The target was a TonB C-terminal domain-containing protein from Myxococcota, possibly represented by a single domain.

Target sequence: MNGRLEPALIQKIVRANFDGMRKCYEAGLARNARLEGRVATRFVIEQDGTVSDAVPVSDPAVGSTGPGDVPLPDAEVTACVAARLKMLRFPEPNGGIVRVVYPIVFHPGN

Starting antibody Fv, with heavy (HC) and light (LC) chains each numbered sequentially: VH: EVQLVQSGAEVKKPGASVKVSCKASGYTSTNYMMYWVRQAPGQGLEWIGEISFSVGPGNFNEKFKSRATLTVDTSTSTAYLELSSLRSEDTAVYYCARSHKGDYWGQGTLVTVSS VL: DIQMTQSPSSLSASVGDRVTITCKASQNIDVLLAWFQQKPGKAPKGLIYSASKLQSGVPSRFSGSGSGTDFTLTISSLQPEDFATYYCQQYLSTPFTFGQGTKVEIK

Here is the predicted structure of the unmutated complex.
Amino acid sequence: MNGRLEPALIQKIVRANFDGMRKCYEAGLARNARLEGRVATRFVIEQDGTVSDAVPVSDPAVGSTGPGDVPLPDAEVTACVAARLKMLRFPEPNGGIVRVVYPIVFHPGN
Amino acid sequence: EVQLVQSGAEVKKPGASVKVSCKASGYTSTNYMMYWVRQAPGQGLEWIGEISFSVGPGNFNEKFKSRATLTVDTSTSTAYLELSSLRSEDTAVYYCARSHKGDYWGQGTLVTVSS
Amino acid sequence: DIQMTQSPSSLSASVGDRVTITCKASQNIDVLLAWFQQKPGKAPKGLIYSASKLQSGVPSRFSGSGSGTDFTLTISSLQPEDFATYYCQQYLSTPFTFGQGTKVEIK
């Protein structure tokens, strides 16, 4: 059964906890100072509000935020971002689980 | 039944370290975050930091970031808080708690720091 | 950090009284607010999560309301076992800060 949470609430929670994902990217910058791109993550918000199945999206078209963004080419960053999203806590969805694809675009100097 | 059982009381001198354990049972620990909270005598609750049994350490309260270390042992479903460079103001009861809803808490571990 | 301010810091009440405790957040936390009860010498016990949802096993005389920055815990008819200290906690973003607590005492 597909559950419901307001997309704005999901975005608010991710944004309020963005520092963890930023630190993943900063570690990647230490390996490659010009590292940039989109990290899109698919995850499931379970009925109890916990997160499961947080994995990077491999399809370059999925989670695109606009023309010209490209997948970030660092598997350690994408895995780290997925791990951070798995740590998030959500209110219980109404009526089931919620499946999310969440894109984050990183640029040097952000 | 869900249980969080903590290690026993500790007495430490200033400058020492303490490591408090929290053994989880009655649920799948890898599905939940564990966070740590302390309470000085007669005072309120202070959030310290969080850890995932499946992912590792999350965020810390900046007040403790340089001195607190959170670890887990997934084979025993046990979480640990280590606090170094202890001061007298670190005297408190230390609690572990499951999940963002705070639905289960350990019994607390009194840590006393005195010269 | 998001600060949580409770009012009052203490109150005296009789069995059967309606008790109201407020909690104010320093910024909009939507409904990401929990309430806890703590008796002397015991760990805190969760009462309310998501501002208004009762934890399993919590009596229906407890209710929570609010969103954004202003939140209320209400005990509709105070019972002897409800004399305790109550804390709110925001869980929008870390550190997940608590209010300073409200002690409910026998009048």

All structures and effects on binding were computed, not measured.

## Step 1: HC 58

The first change was HC glycine 58 to alanine, in CDR-H2, where the glycine only grazed the target's Arg84 and Met87. The variant scored above the starting design and was kept. Alanine made only slight contact with Arg84, and LC Tyr49 stopped packing against target Glu92. These contacts did not explain the gain, though a methyl group may have steadied the loop.

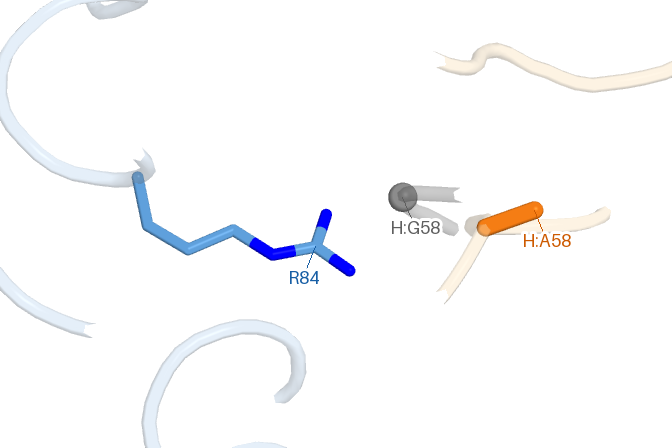
HC glycine 58 to alanine near target Arg84, with the old binder laid onto the new pose (old side chain gray, new orange, target residues blue). Throughout, dashed lines are the polar contacts of just the one model drawn; only those that persist from model to model count as bonds in the text.

## Step 2: HC 57

Next came HC proline 57 to glycine, removing a ring that lay against target Arg84. This came out ahead in the prediction and was carried forward. Glycine merely brushed Arg84 and Met87, so the benefit perhaps came from releasing proline's constraint on the backbone.

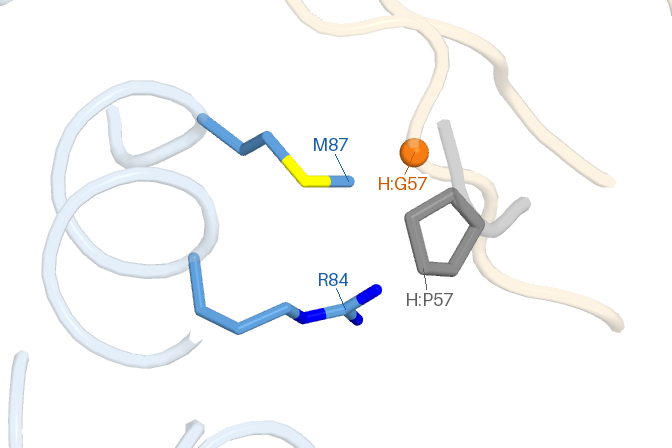
HC proline 57 to glycine near target Arg84 and Met87, with the old binder laid onto the new pose.

## Step 3: HC 101 and LC 96

HC lysine 101 to isoleucine was paired with LC phenylalanine 96 to tryptophan. The CDR-H3 lysine had packed against target Asp48 and Glu92, forming a salt bridge with the latter, while the CDR-L3 phenylalanine lightly touched Arg89. The pair scored far below the best design so far and was dropped. No reliable binding mode emerged. Removing a positive charge beside two acidic residues was a plausible cause, but the larger ring could also have contributed.

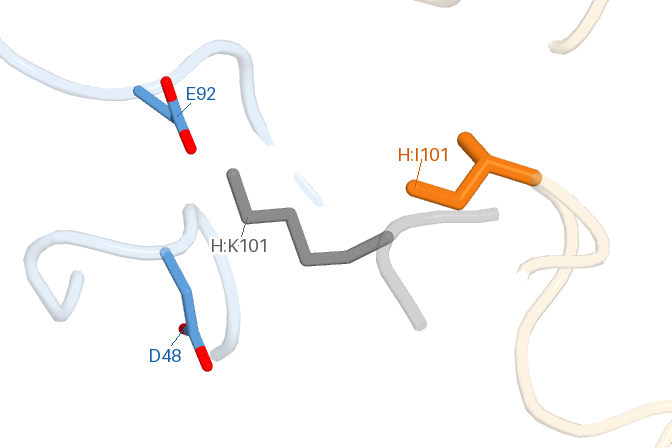
HC lysine 101 to isoleucine near target Asp48 and Glu92, with the variant laid onto the earlier design's pose.

## Step 4: HC 35 and 50

This step combined HC tyrosine 35 to tryptophan with HC glutamate 50 to tyrosine. Tyr35, in CDR-H1, had no consistent target contact, whereas Glu50, in CDR-H2, formed a salt bridge with target Arg89. The variant fell far behind in the prediction and was discarded. It could not be placed on the target with confidence. Tyrosine cannot replace glutamate's charge, and the added bulk may have caused crowding, but the two effects were not separated.

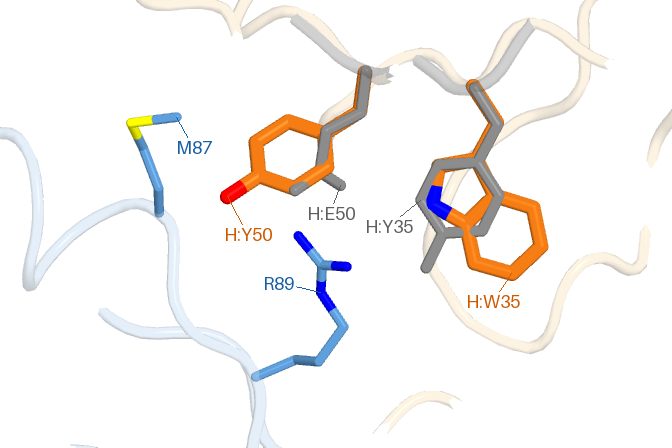
HC tyrosine 35 to tryptophan and glutamate 50 to tyrosine near target Met87 and Arg89, with the variant laid onto the earlier design's pose.

## Step 5: HC 55

HC valine 55 to methionine altered a CDR-H2 residue resting on the target's Ala83, Lys86 and Met87. It scored below the best design so far and was not kept. Methionine still reached Ala83 and Lys86 but no longer Met87, suggesting that a long, flexible side chain fitted this helical surface less well than a compact one.

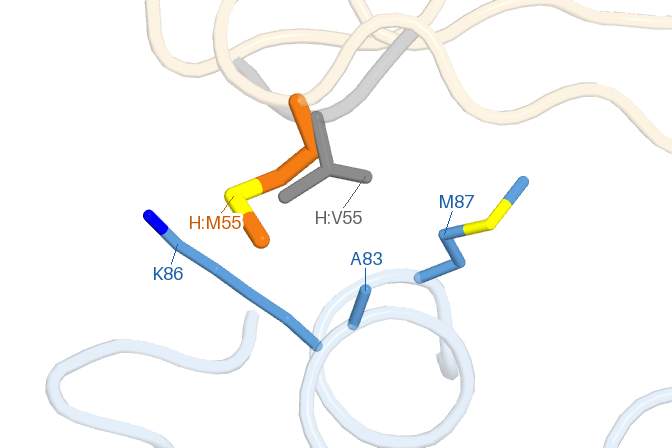
HC valine 55 to methionine beside target Ala83, Lys86 and Met87.

## Step 6: LC 31, 92 and 93

Three LC changes came together: valine 31 to proline, leucine 92 to tyrosine and serine 93 to tyrosine. In CDR-L1, Val31 grazed target Pro91. In CDR-L3, Leu92 packed against target Ile13 and Ala16 and hydrogen-bonded through its backbone to Asn17, while Ser93 lay on Ala16.

The combination came out far behind in the prediction and was set aside. Locally, contacts grew: the proline packed on Pro91, Tyr92 added packing and a hydrogen bond to the backbone of target Lys12, and Tyr93 also reached Asn17. Elsewhere, however, HC Val55 lost Met87, HC Ala58 lost a backbone hydrogen bond to Arg84, and LC Asp30 lost Leu9. The changes may jointly have shifted the antibody, trading established contacts for new ones.

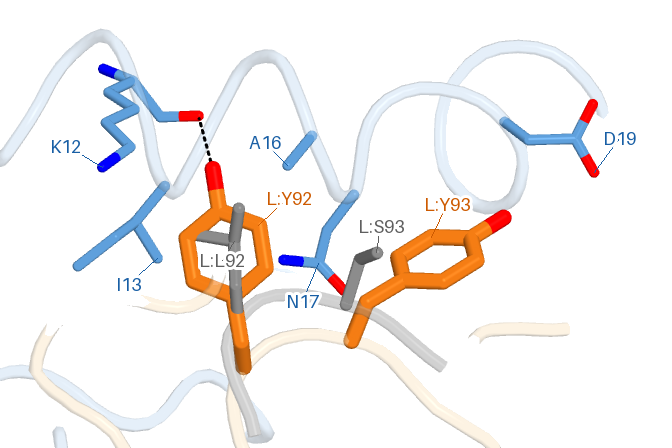
LC leucine 92 to tyrosine and serine 93 to tyrosine beside target Lys12, Ile13, Ala16, Asn17 and Asp19.

## Step 7: HC 55 and 57, LC 93

HC valine 55 to threonine and HC glycine 57 to leucine were joined by LC serine 93 to alanine. The valine had packed on target Ala83, Lys86 and Met87, the glycine had skimmed Arg84 and Met87, and the serine had rested on Ala16. Together they scored above the best design so far, and all three were retained.

Leu57 now covered Ala83, Arg84 and Met87, Thr55 only brushed Ala83, and Ala93 stayed on Ala16. LC Thr94 gained a backbone hydrogen bond to target Asn17. Lost were the packing of HC Met33 on Arg89 and of LC Leu92 on Ala16, and the hydrogen bond from LC Tyr49 to Glu92. Leucine plausibly suited the largely nonpolar helical patch, although no single change could be credited.

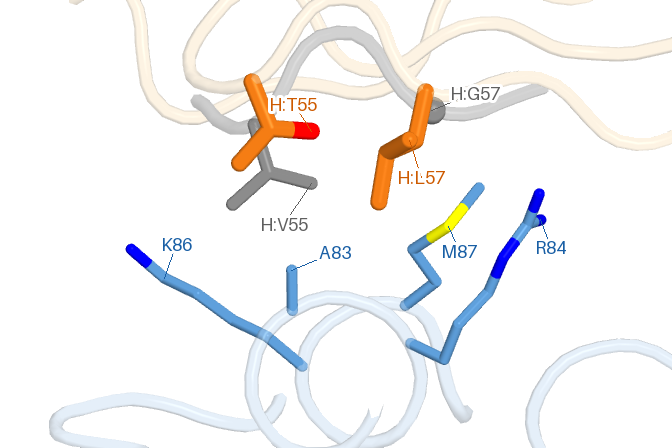
HC glycine 57 to leucine and valine 55 to threonine beside target Ala83, Arg84, Lys86 and Met87.

## Step 8: LC 32

LC leucine 32 to glutamine put a polar group where a CDR-L1 leucine had packed against target Phe90 and Pro91. The prediction placed it behind, so leucine stayed. Glutamine kept Pro91 and hydrogen-bonded to the backbone of Arg89, but lost Phe90, and LC Leu92 came away from target Ile13. The new bond apparently did not repay the lost hydrophobic packing.

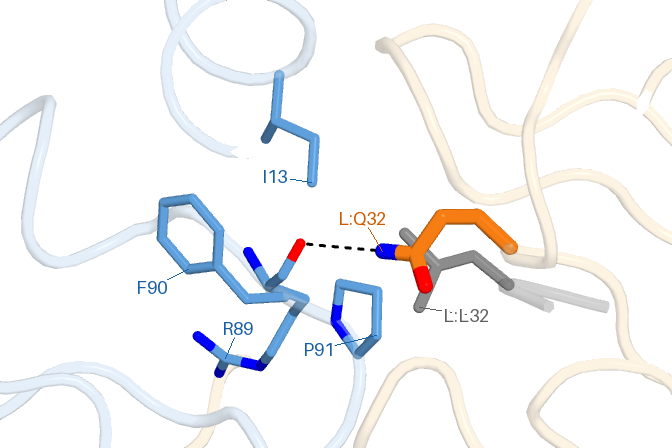
LC leucine 32 to glutamine beside target Ile13, Arg89, Phe90 and Pro91.

## Step 9: HC 35

HC tyrosine 35 to phenylalanine removed the hydroxyl from a residue that by now lightly touched target Arg89. It scored about level with the best design so far and was not adopted. Phenylalanine had no persistent target contact, and the hydroxyl seemed to contribute little.

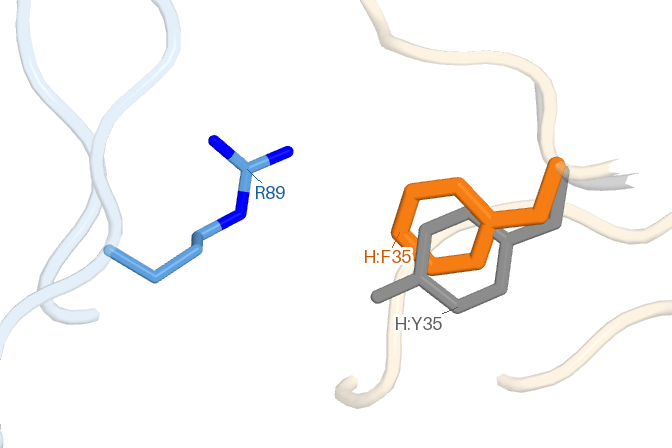
HC tyrosine 35 to phenylalanine near target Arg89.

## Step 10: HC 57

HC leucine 57 to tryptophan enlarged the side chain lying across target Ala83, Arg84 and Met87. The result scored far below the best design so far, and leucine remained. Tryptophan kept Ala83 and Arg84 but exchanged Met87 for Cys80. HC Thr55, Asn59 and His100 gained packing on target Ala83, Met87 and Asp48, respectively. However, the salt bridge from HC Glu50 to Arg89 disappeared, as did the packing of LC Tyr91 on Arg89 and LC Leu92 on Ile13. The ring was probably too large to occupy leucine's place.

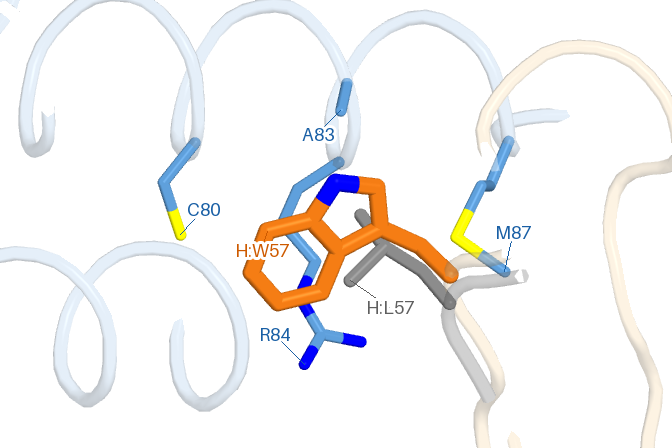
HC leucine 57 to tryptophan beside target Cys80, Ala83, Arg84 and Met87.

## Step 11: HC 57 and LC 32

HC leucine 57 to arginine was tried with LC leucine 32 to proline. The first leucine had covered target Ala83, Arg84 and Met87, and the second Phe90 and Pro91. This variant came out far behind in the prediction and was abandoned. Its placement on the target was uncertain. Arginine may have been repelled by Arg84, or proline may have distorted CDR-L1, and either would have disturbed a hydrophobic contact.

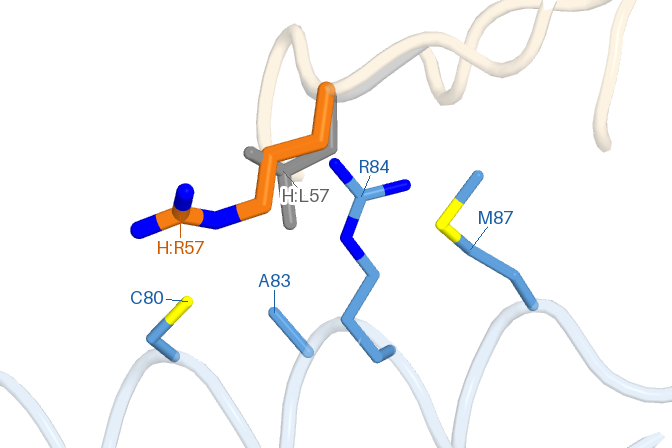
HC leucine 57 to arginine near target Cys80, Ala83, Arg84 and Met87.

## Step 12: HC 57, LC 53 and 94

The changes were HC leucine 57 to phenylalanine, LC lysine 53 to glutamate and LC threonine 94 to isoleucine. Leu57 occupied the same helical patch, Lys53 in CDR-L2 packed and formed a salt bridge with target Glu92, and the Thr94 backbone bonded to target Asn17. Scoring far below the best design so far, the set was rejected. No dependable complex was obtained. Charge reversal beside Glu92 was a likely liability, though its effect could not be separated from the others.

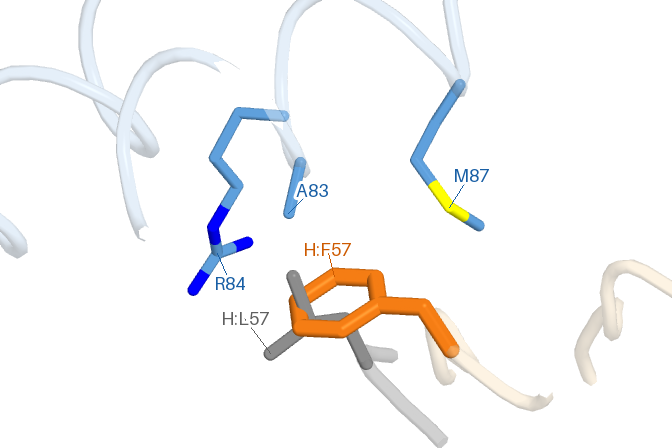
HC leucine 57 to phenylalanine near target Ala83, Arg84 and Met87.

## Step 13: HC 32 and 102

HC tyrosine 32 to serine, in CDR-H1, accompanied HC glycine 102 to serine, in CDR-H3. Neither residue held a steady target contact, although Tyr32 had touched target Asp48 and Thr50 in the starting design. The pair came out ahead in the prediction and became the best design so far. Neither serine engaged the target consistently, so contacts offered no explanation. An indirect effect on loop shape was possible.

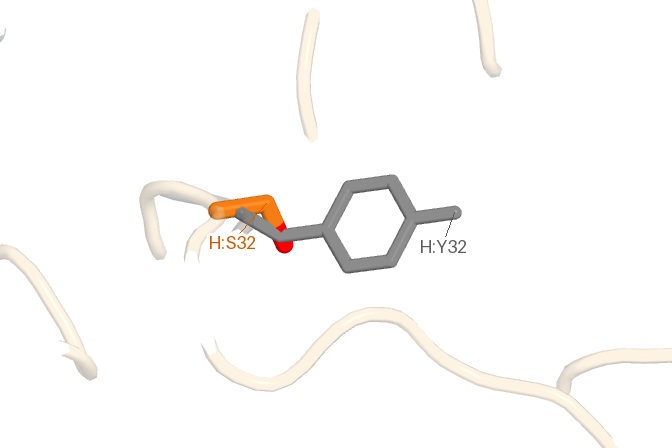
HC tyrosine 32 to serine, with no target residue close enough to be drawn.

## Step 14: HC 57

HC leucine 57 to tryptophan was repeated on the updated design, where leucine still lay on target Ala83, Arg84 and Met87. It scored below the best design so far, less severely than in step 10, and was dropped. Tryptophan again reached Cys80 instead of Met87, while HC Glu50 gained packing on Met87. The Arg89 salt bridge was not lost this time, which may explain the smaller penalty.

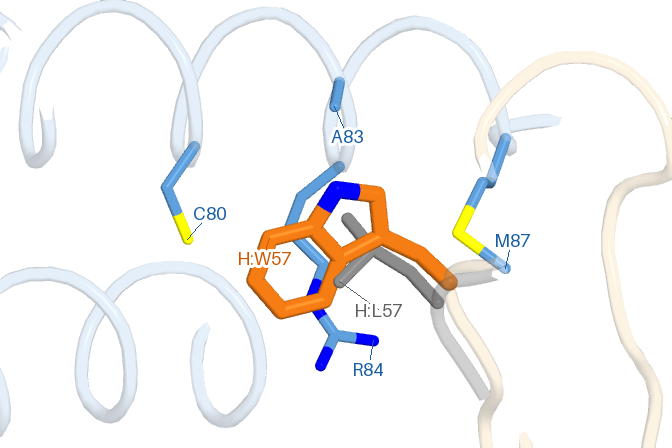
HC leucine 57 to tryptophan in the updated design, beside target Cys80, Ala83, Arg84 and Met87.

## Step 15: LC 92

LC leucine 92 to arginine replaced a residue that packed on target Ile13 and bonded through its backbone to Asn17. The prediction put it far behind, and it was not retained. The Asn17 bond survived, but the Ile13 packing vanished, along with a backbone hydrogen bond between LC Asn28 and target Lys12. A long, charged side chain probably suited neither the hydrophobic Ile13 nor the nearby positive Lys12.

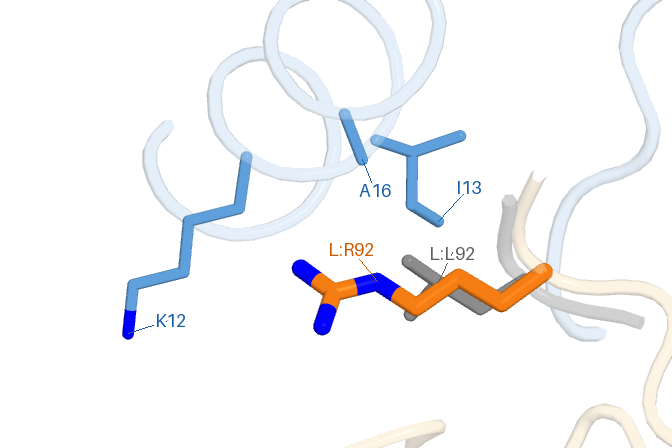
LC leucine 92 to arginine beside target Lys12, Ile13 and Ala16.

## Step 16: HC 58

HC alanine 58 to serine added a hydroxyl to a residue whose backbone hydrogen-bonded to target Arg84. The two designs scored about the same, and alanine was kept. The bond persisted, and HC Glu50 gained packing on target Met87. A backbone interaction could presumably be made equally well by either small residue.

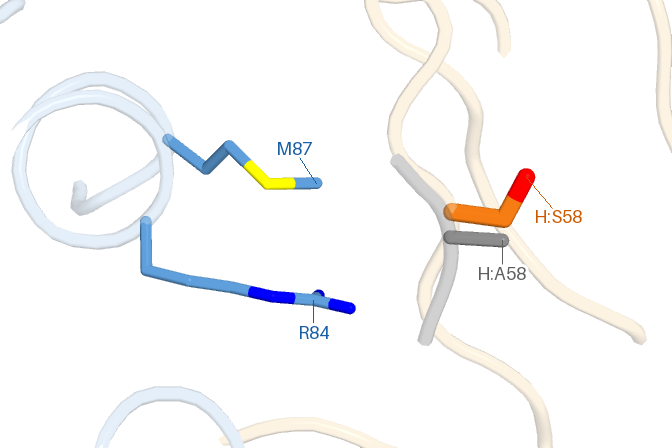
HC alanine 58 to serine near target Arg84 and Met87.

## Step 17: LC 30

LC aspartate 30 to asparagine neutralized a CDR-L1 residue lying against target Leu9. It came out essentially even in the prediction and was not taken up. Asparagine, similar in shape, also packed on Leu9, suggesting that charge mattered little there.

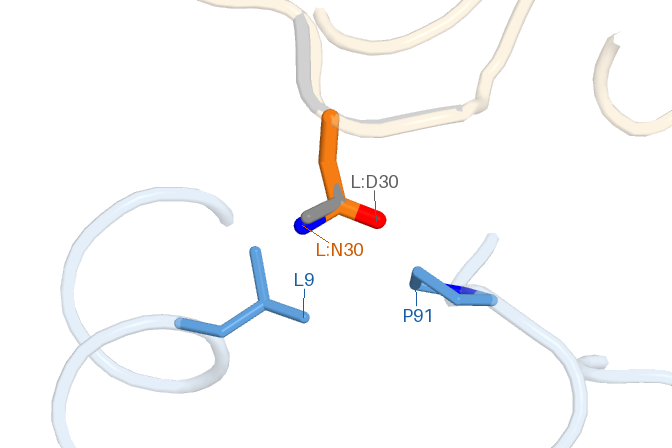
LC aspartate 30 to asparagine near target Leu9 and Pro91.

## The final design and the target's preferences

The best design overall came from step 13. It scored far above the start and had a confidently predicted interface. It carried HC Ser32, Thr55, Leu57, Ala58 and Ser102, together with LC Ala93.

Final sequence: VH: EVQLVQSGAEVKKPGASVKVSCKASGYTSTNSMMYWVRQAPGQGLEWIGEISFSTGLANFNEKFKSRATLTVDTSTSTAYLELSSLRSEDTAVYYCARSHKSDYWGQGTLVTVSS VL: DIQMTQSPSSLSASVGDRVTITCKASQNIDVLLAWFQQKPGKAPKGLIYSASKLQSGVPSRFSGSGSGTDFTLTISSLQPEDFATYYCQQYLATPFTFGQGTKVEIK

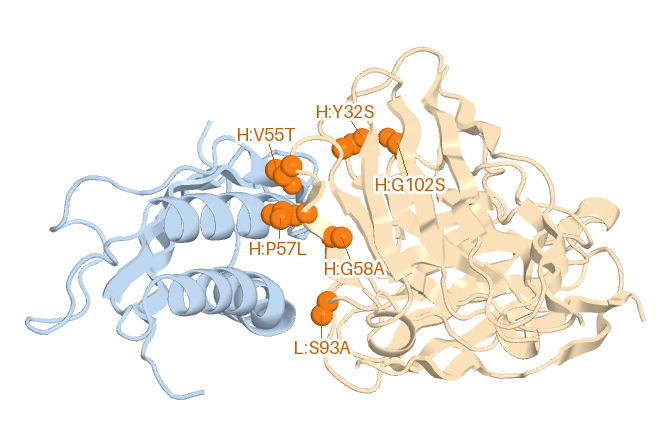
The whole final complex, with the target pale blue, the binder pale orange and side chains that differ from the start as orange spheres.

The predictions favored medium-sized aliphatic side chains on the target's hydrophobic patches: leucine at HC 57 across Ala83, Arg84 and Met87, at LC 32 on Pro91, and at LC 92 on Ile13. HC Met33 added packing on Met87. Compact residues appeared to suit HC 55, HC 58 and LC 93.

The favored designs also kept complementary charges, with HC Glu50 facing target Arg89, and HC Lys101 and LC Lys53 facing Glu92, though these were only ever altered alongside other changes. Hydrogen bonds completed the interface, from the HC 58 backbone and HC Asn59 to Arg84, from the LC 92 and 94 backbones to Asn17, and between LC Asn28 and Lys12. Conservative changes at HC 35, HC 58 and LC 30 were tolerated without predicted gain.

The predictions argued against tryptophan at HC 57, methionine at HC 55, glutamine at LC 32 and arginine at LC 92, and against combinations that removed a salt bridge or placed two tyrosines against the Lys12 to Asn17 helix. They favored side chains that fitted their own patch while preserving the main contacts elsewhere.